# Mutating a minibinder against a DUF2294 domain-containing protein

The target was a DUF2294 domain-containing protein from Bacillota.

Target sequence: MKIDVKTLEKLVWIIYKRFFIEKGKLKDIQIKIDQYIQIRMVLVYKGIETKIHIDARPYVNEDIIIDSQGSIRYGFLKLNYAKMLQEWVKDIPQVSVNNTQIRVKNEYLQDIRLNSQEIELELY

Starting binder: MKKEKKELKKEFKKLKKKKGKDKSFKLLYELFLFYLLLMSGYPLPPFPDEDVVENMEEVIESFEDKEIKKLGKKIKKAVVKKLEEKKKKQ

Structure prediction before any mutation:
Amino acid sequence: MKIDVKTLEKLVWIIYKRFFIEKGKLKDIQIKIDQYIQIRMVLVYKGIETKIHIDARPYVNEDIIIDSQGSIRYGFLKLNYAKMLQEWVKDIPQVSVNNTQIRVKNEYLQDIRLNSQEIELELY
Amino acid sequence: MKKEKKELKKEFKKLKKKKGKDKSFKLLYELFLFYLLLMSGYPLPPFPDEDVVENMEEVIESFEDKEIKKLGKKIKKAVVKKLEEKKKKQ
């Protein structure tokens, strides 16, 4: 199964409006995929922009593992990316974070591959 | 303090009329907005107090205009004072 970046951007937009609208208004999202998933987001909360920059590499090792790095700025203020990750996932029991590595429970995926501007999912 | 907030608003408004077109004024405005949010008690992203002070110092040191820098320093002092007050109440 293949999912292109435009579909991913629409999904993030829908999920954000459904579950995270209270954290601020999503103003912009851009996703690029080649060797990494590059995510750039801009949120606005109380008149100050939050700029989010994430590079992620997902793979399957029993669970879904996401090696990530990123930067988050609330206006002039540089936020700790690892701490913000923990805050974002603290209420999601299928997801855990160790520093900047994200682990997601996996029942269905055999493999994840990154192609030019798409993600390829291989099911069992 | 209520008087300090009022005086900072007055100084900011005066400087905006005089230098609102300066390229550094957008950053000064952002510092002032952060101060107002902190004073209002709205939820803010989690941050160490030390990082706030350090990041404000970096921004203020980037200002070339003497009056903009001076007001930035006043805003920073007010933020530091508020952060210390919150720490003592907890």
């Amino acid at each position: 199964m293949k999912i292109d970046v435009k579909t991913l951007e629409k999904l993030v937009w829908i999920i954000y409006k459904r579950f995270f609208i209270e954290k601020g208004k999503l103003k912009d999202i851009q996703i690029k995929i080649d060797q990494y998933i590059q995510i750039r987001m801009v949120l606005v909360y109380k008149g100050i922009e939050t700029k989010i920059h994430i590079d992620a590499r997902p793979y399957v090792n029993e669970d879904i593992i996401i090696d990530s790095q990123g930067s988050i700025r609330y206006g002039f203020l540089k936020l700790n990316y690892a701490k913000m990750l923990q805050e974002w996932v603290k209420d999601i029991p299928q997801v855990s974070v160790n520093n900047t590595q994200i682990r997601v429970k996996n029942e269905y995926l055999q493999d994840i591959r990154l192609n030019s501007q798409e993600i390829e999912l291989e099911l069992y | 303090m209520k008087k300090e907030k009022k005086e900072l608003k007055k100084e900011f408004k005066k400087l905006k009329k005089k230098k609102g077109k300066d390229k550094s004024f957008k950053l000064l405005y952002e510092l002032f907005l952060f101060y107002l949010l902190l004073m209002s008690g709205y939820p803010l992203p989690p941050f160490p107090d030390e990082d706030v002070v350090e990041n404000m110092e970096e921004v203020i040191e980037s200002f070339e205009d003497k009056e903009i820098k001076k007001l930035g320093k006043k805003i920073k002092k007010a933020v530091v004072k508020k952060l210390e007050e919150k720490k003592k109440k907890q």

All structures and binding changes here were computed from modelled interfaces, not measured.

## Leucine 31 to methionine

Mutating the binder's leucine 31 to methionine was predicted to diminish binding. Leu31, in helix 2, rested against the target's Phe76, and methionine kept that contact. Its more flexible side chain may have fitted the ring less snugly. The starting design remained the current lead.

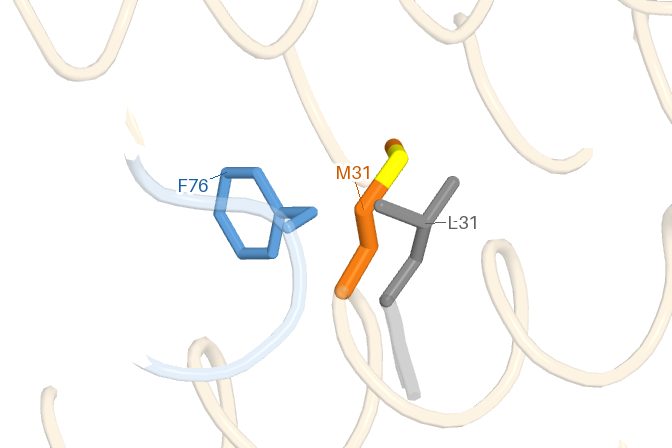
Leucine 31 to methionine beside the target's Phe76, with the old side chain gray, the new one orange and target residues blue. The close-ups each come from a single predicted structure, whose polar contacts are dashed; the description keeps to bonds found in a majority of the models.

## Glutamate 30 to aspartate

Changing glutamate 30 to aspartate left predicted binding about the same. From helix 2, Glu30 lay against the target's Gly75 and hydrogen-bonded to the backbone of Phe76. The shorter aspartate only grazed those residues and Ile48, suggesting that the hydrogen bond was dispensable when an acid remained. Glutamate stayed.

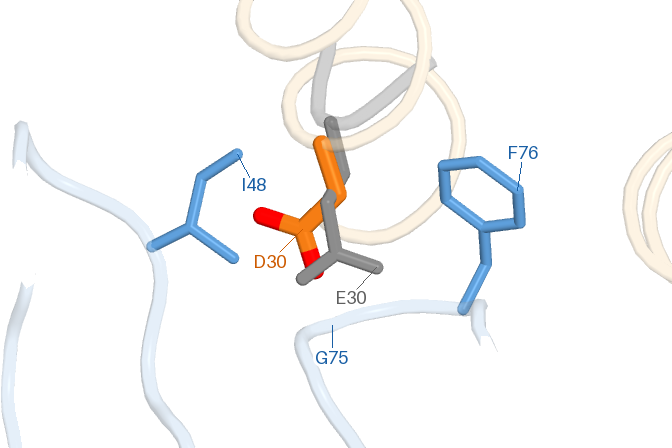
Glutamate 30 to aspartate, with the target's Ile48, Gly75 and Phe76.

## Leucine 31 to alanine

Leucine 31 to alanine was computed to be strongly unfavorable, and no reliable complex emerged. A methyl group probably could not cover the target's Phe76 as leucine had. Methionine, which still reached the ring, had cost less, so hydrophobic bulk seemed to matter here.

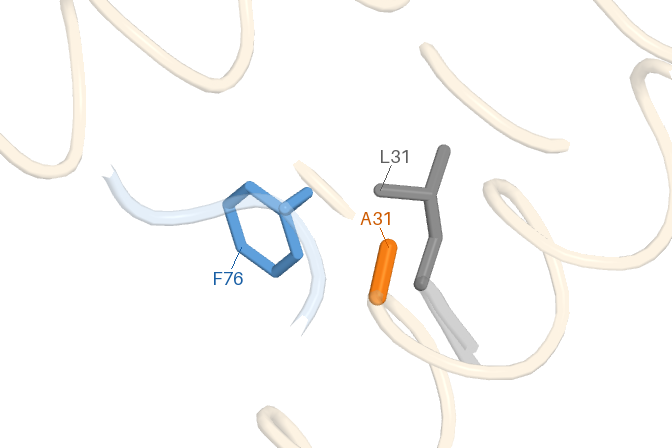
Leucine 31 to alanine next to the target's Phe76.

## Leucine 44 to glutamine and phenylalanine 47 to glutamate

Together, leucine 44 to glutamine and phenylalanine 47 to glutamate were predicted to impair binding severely. Both sat in the binder's loop after helix 2, where Leu44 brushed the target's Tyr74 and Phe47 leaned on Leu77. The variant could not be placed with confidence. Polar groups plausibly suited this hydrophobic patch poorly, though neither mutation was tested alone.

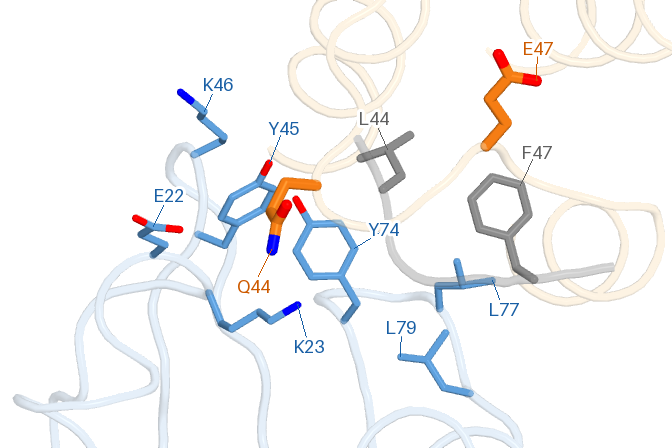
Leucine 44 to glutamine and phenylalanine 47 to glutamate, overlaid on the earlier design's pose, near target residues including Tyr74, Leu77 and Leu79.

## Glutamate 30 to valine

With glutamate 30 changed to valine, binding was predicted to diminish sharply, and the binder's position became uncertain. Valine is nonpolar and branches close to the backbone, which helices tend to disfavor. Since aspartate had been tolerated, shorter reach alone was an unlikely cause. The spot beside the target's Gly75 and Phe76 may prefer an acid.

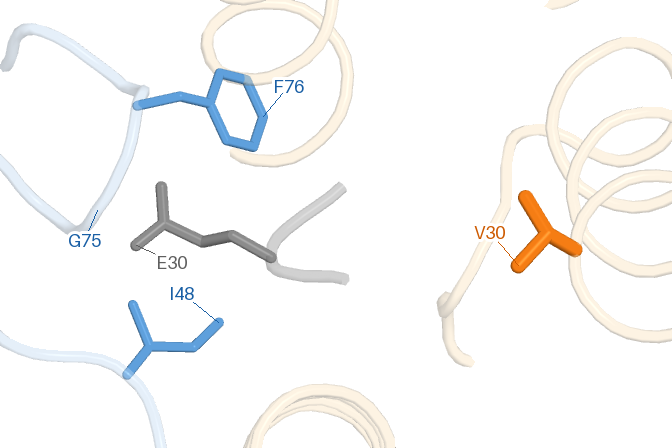
Glutamate 30 to valine, superimposed on the earlier design's pose, with the target's Ile48, Gly75 and Phe76.

## Phenylalanine 34 to methionine

Phenylalanine 34 to methionine was computed to be unfavorable. Phe34, in helix 2, packed against the target's Phe76, while methionine reached Tyr74 and Leu77 as well. Touching more residues did not help, perhaps because a rigid ring complemented this aromatic surface better than a flexible chain.

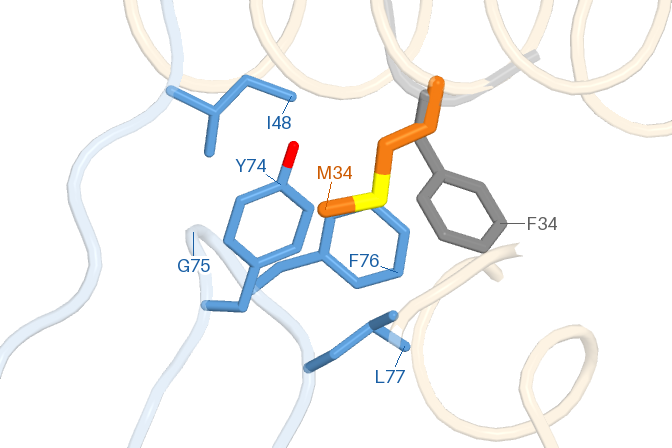
Phenylalanine 34 to methionine among the target's Ile48, Tyr74, Gly75, Phe76 and Leu77.

## Leucine 33 to lysine and glutamate 58 to isoleucine

The variant combining leucine 33 to lysine with glutamate 58 to isoleucine was predicted to impair binding. In helix 2, Lys33 preserved leucine's contact with the target's Ile48 and added a hydrogen bond to the backbone of Gly47. In helix 3, Ile58 gave up glutamate's salt bridge to the target's Lys78 and made no lasting contact. That loss may have outweighed the new bond, but the effects could not be separated.

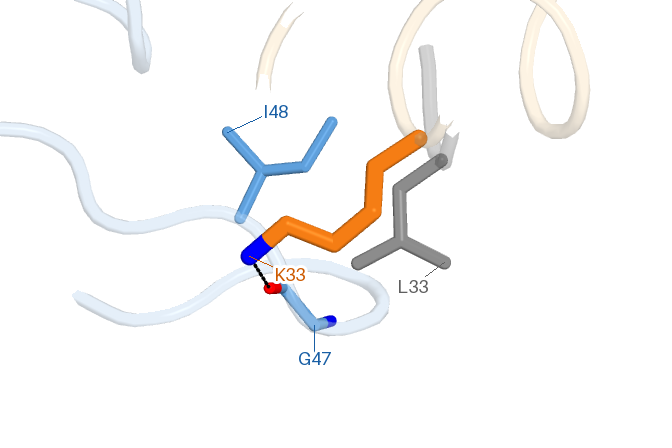
Leucine 33 to lysine beside the target's Gly47 and Ile48.

## Valine 52 to leucine and methionine 56 to leucine

Binding was predicted to diminish when valine 52 and methionine 56, both in helix 3, became leucine. Position 52 still met the target's Leu77, and position 56 still met Phe76. These unchanged contacts did not explain the result, although altered side-chain shape could have spoiled a close fit.

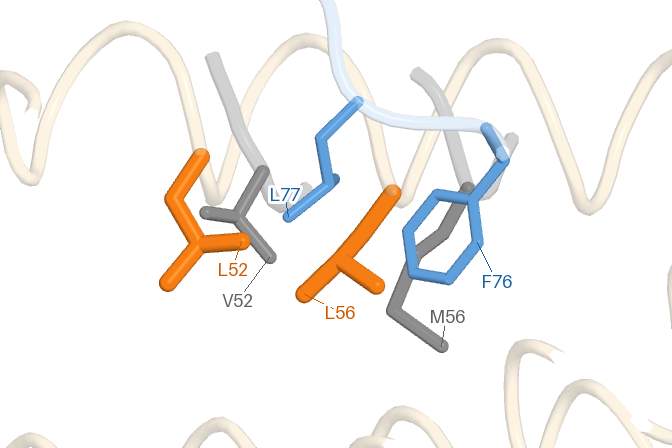
Valine 52 to leucine and methionine 56 to leucine, facing the target's Phe76 and Leu77.

## Proline 46 to glycine

Replacing proline 46 with glycine was computed to be highly unfavorable and left no dependable binding arrangement. In the binder's loop, Pro46 had nestled against Met84 on a target helix. Glycine removed that nonpolar surface and probably loosened the loop, which carried several other contacting residues.

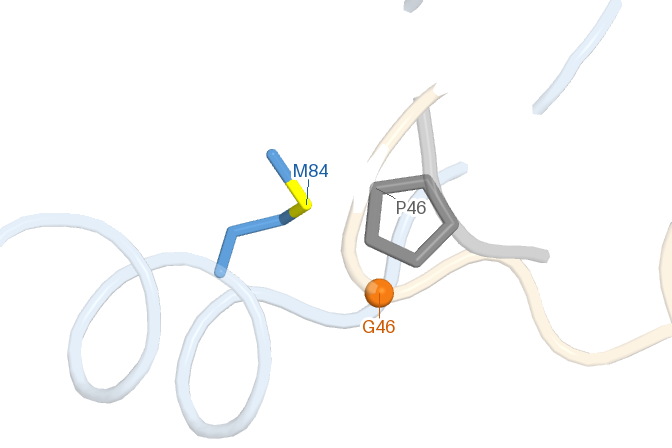
Proline 46 to glycine near the target's Met84.

## Leucine 33 to phenylalanine

Leucine 33 to phenylalanine was predicted to impair binding greatly, with no convincing placement on the target. Leucine had sat against the target's Ile48, and the slender lysine had also kept that contact. A broad, rigid ring may have been too bulky for the space.

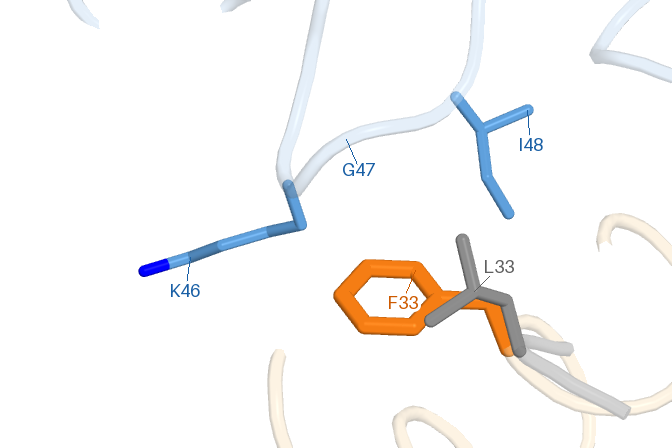
Leucine 33 to phenylalanine alongside the target's Lys46, Gly47 and Ile48.

## Glutamate 58 to arginine

Switching glutamate 58 to arginine was computed to be unfavorable. The salt bridge to the target's Lys78 disappeared, and arginine found no steady partner, as might be expected for like charges. Farther away, the binder's Pro43 lost its backbone hydrogen bond to the target's Tyr45, so the cost may not have been purely local.

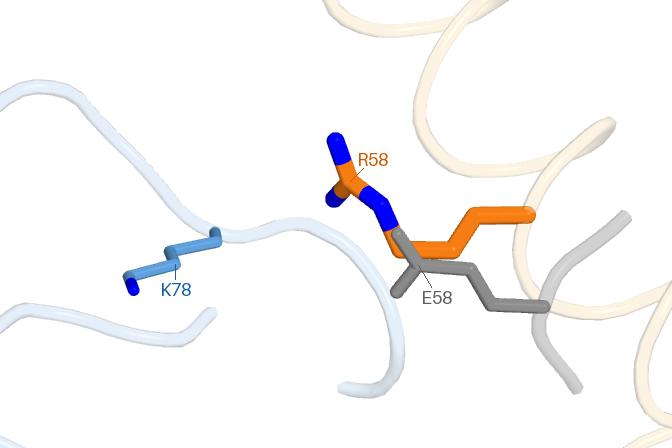
Glutamate 58 to arginine opposite the target's Lys78.

## Glutamate 30 to asparagine and aspartate 51 to isoleucine

Pairing glutamate 30 to asparagine with aspartate 51 to isoleucine was predicted to diminish binding substantially. The modelled complex was too uncertain to show new contacts. Asp51, in helix 3, had only skimmed the target's Leu77. The result fitted a preference for an acid at position 30, but either mutation could have been responsible.

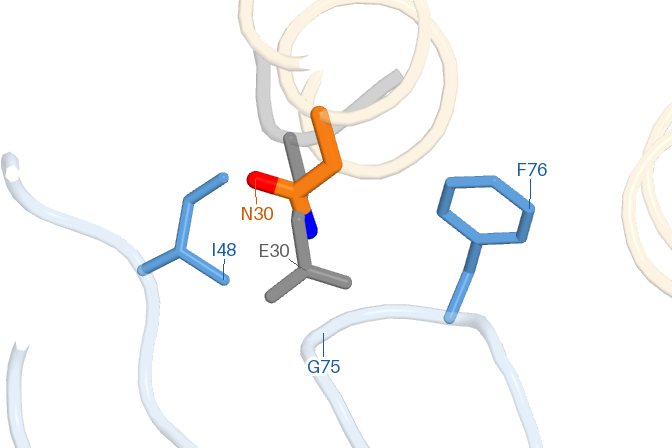
Glutamate 30 to asparagine by the target's Ile48, Gly75 and Phe76.

## Leucine 37 to asparagine

Leucine 37 to asparagine was predicted to boost binding. Leu37, in helix 2, had simply rested against the target's Lys46. Asparagine kept that contact and added a hydrogen bond to the lysine's backbone, while the binder's Phe34 gained packing against Tyr74. A small amide probably suited this loop because it could satisfy a polar backbone group that leucine could only cover. This variant became the current lead.

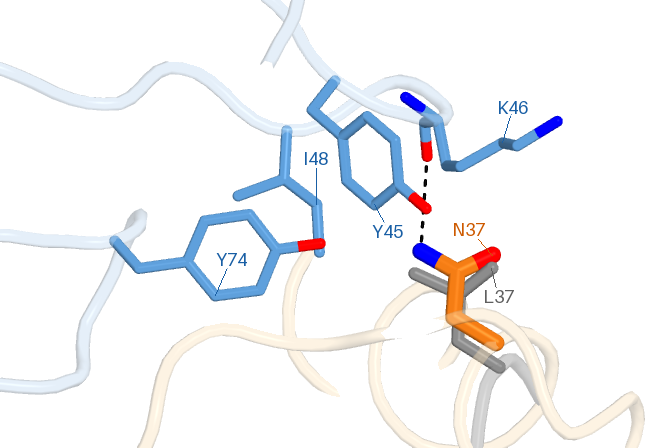
Leucine 37 to asparagine, with the target's Tyr45, Lys46, Ile48 and Tyr74.

## Glutamate 30 to leucine and leucine 31 to phenylalanine

Against the current lead, now carrying Asn37, glutamate 30 to leucine plus leucine 31 to phenylalanine was computed to be very unfavorable. No trustworthy complex was obtained. Glu30 had touched the target's Ile48 and Gly75 and bonded to the Phe76 backbone, while Leu31 contacted Phe76. Losing the acid, crowding Phe76 with another ring, or both could have been to blame.

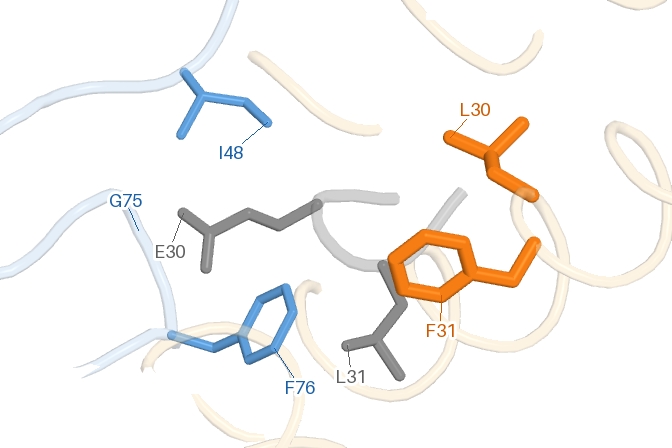
Glutamate 30 to leucine and leucine 31 to phenylalanine, laid over the earlier design's pose, with the target's Ile48, Gly75 and Phe76.

## Tyrosine 29 to arginine

Mutating tyrosine 29 to arginine was predicted to impair binding. Tyr29, in helix 2, had no persistent contact with the target, and arginine came only lightly against the target's Gly47. The contacts offered no clear explanation, and tyrosine was retained.

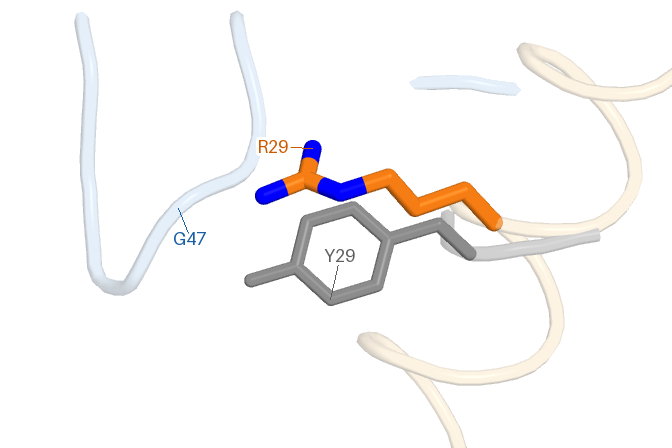
Tyrosine 29 to arginine near the target's Gly47.

## Methionine 39 to alanine and proline 48 to aspartate

Methionine 39 to alanine, made with proline 48 to aspartate, was predicted to improve binding. Position 39, in helix 2, engaged the target neither before nor after. In the binder's loop, Pro48 had also lacked a steady partner, but aspartate formed a salt bridge with the target's Lys83. Elsewhere, the binder's Phe34 gained contact with the target's Leu77, and Glu58 lost its bridge to Lys78.

The new charge pair was a plausible contributor, although the mutations were never separated. Both joined Asn37 in the current lead.

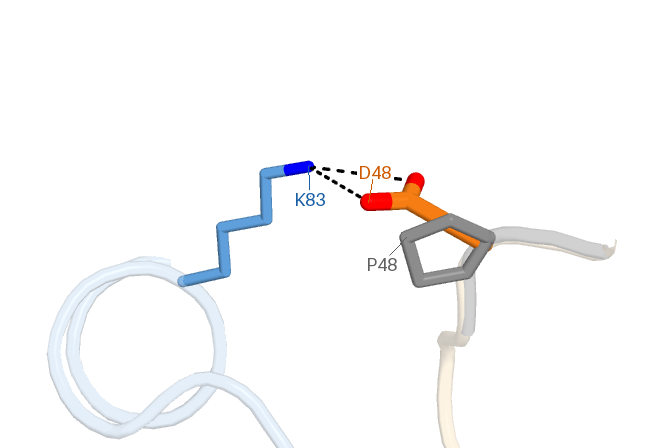
Proline 48 to aspartate beside the target's Lys83.

## Phenylalanine 47 to tyrosine

Phenylalanine 47 to tyrosine was computed to be roughly neutral. Either ring lay against the target's Leu77, so the extra hydroxyl appeared to be accommodated without adding anything. The current lead kept phenylalanine.

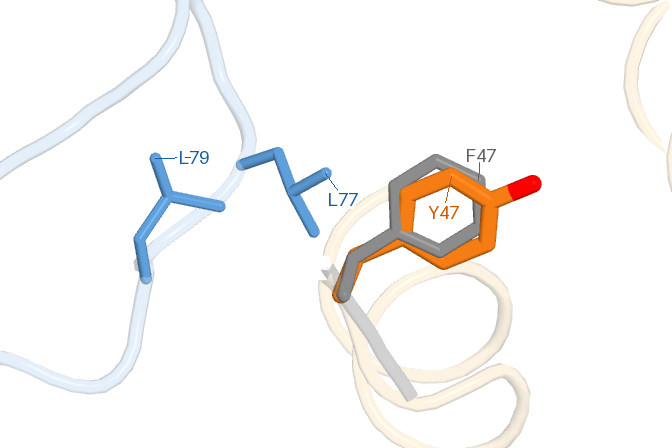
Phenylalanine 47 to tyrosine, with the target's Leu77 and Leu79.

## The final design

The best design carried leucine 37 to asparagine, methionine 39 to alanine and proline 48 to aspartate. Its interface was modelled with confidence, and it was predicted to bind far better than the starting design.

Final binder: MKKEKKELKKEFKKLKKKKGKDKSFKLLYELFLFYLNLASGYPLPPFDDEDVVENMEEVIESFEDKEIKKLGKKIKKAVVKKLEEKKKKQ

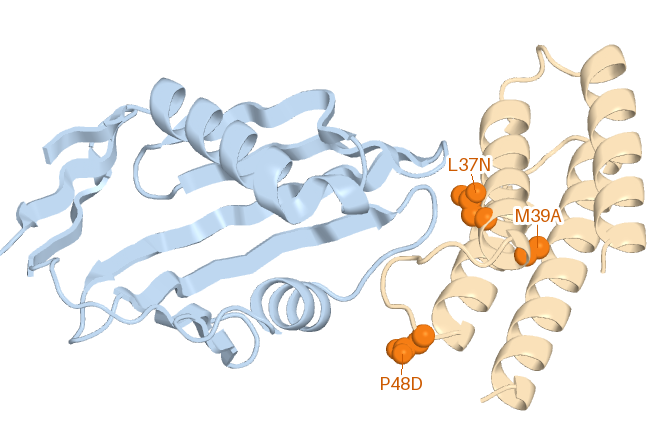
The whole final complex, with the target pale blue, the binder pale orange and side chains that differ from the start as orange spheres.

## What this target wants from a binder

The predictions favored a closely fitted hydrophobic surface around the target's Tyr74, Phe76, Leu77 and Leu79. The binder's Leu31, Phe34, Met56 and Val59 surrounded Phe76, while Phe34, Phe47 and Val52 covered Leu77, and Leu44 and Pro45 met Tyr74. Leucine was preferred at position 31 and an aromatic ring at 34, while either phenylalanine or tyrosine served at 47. On the flanks, the binder's Leu33 suited the target's Ile48, and its Pro46 suited Met84.

Around that core, the predictions favored polar groups with specific partners. The binder's Asn37 hydrogen-bonded to the target's Lys46 backbone and to Tyr74, while Pro43 and Asn55 bonded to Tyr45 and the Lys78 backbone, respectively. Only acids fared well at binder position 30. Aspartate at 48, facing the target's Lys83, belonged to a favorable pair of mutations. Glutamate was preferred over arginine at 58, although its salt bridge was absent from the final design.

The largest predicted losses from single mutations came from valine at binder position 30, alanine at 31, phenylalanine at 33 and glycine at 46. Making positions 44 and 47 polar together was also strongly disfavored, and even conservative hydrophobic swaps around the target's Phe76 tended to cost predicted binding.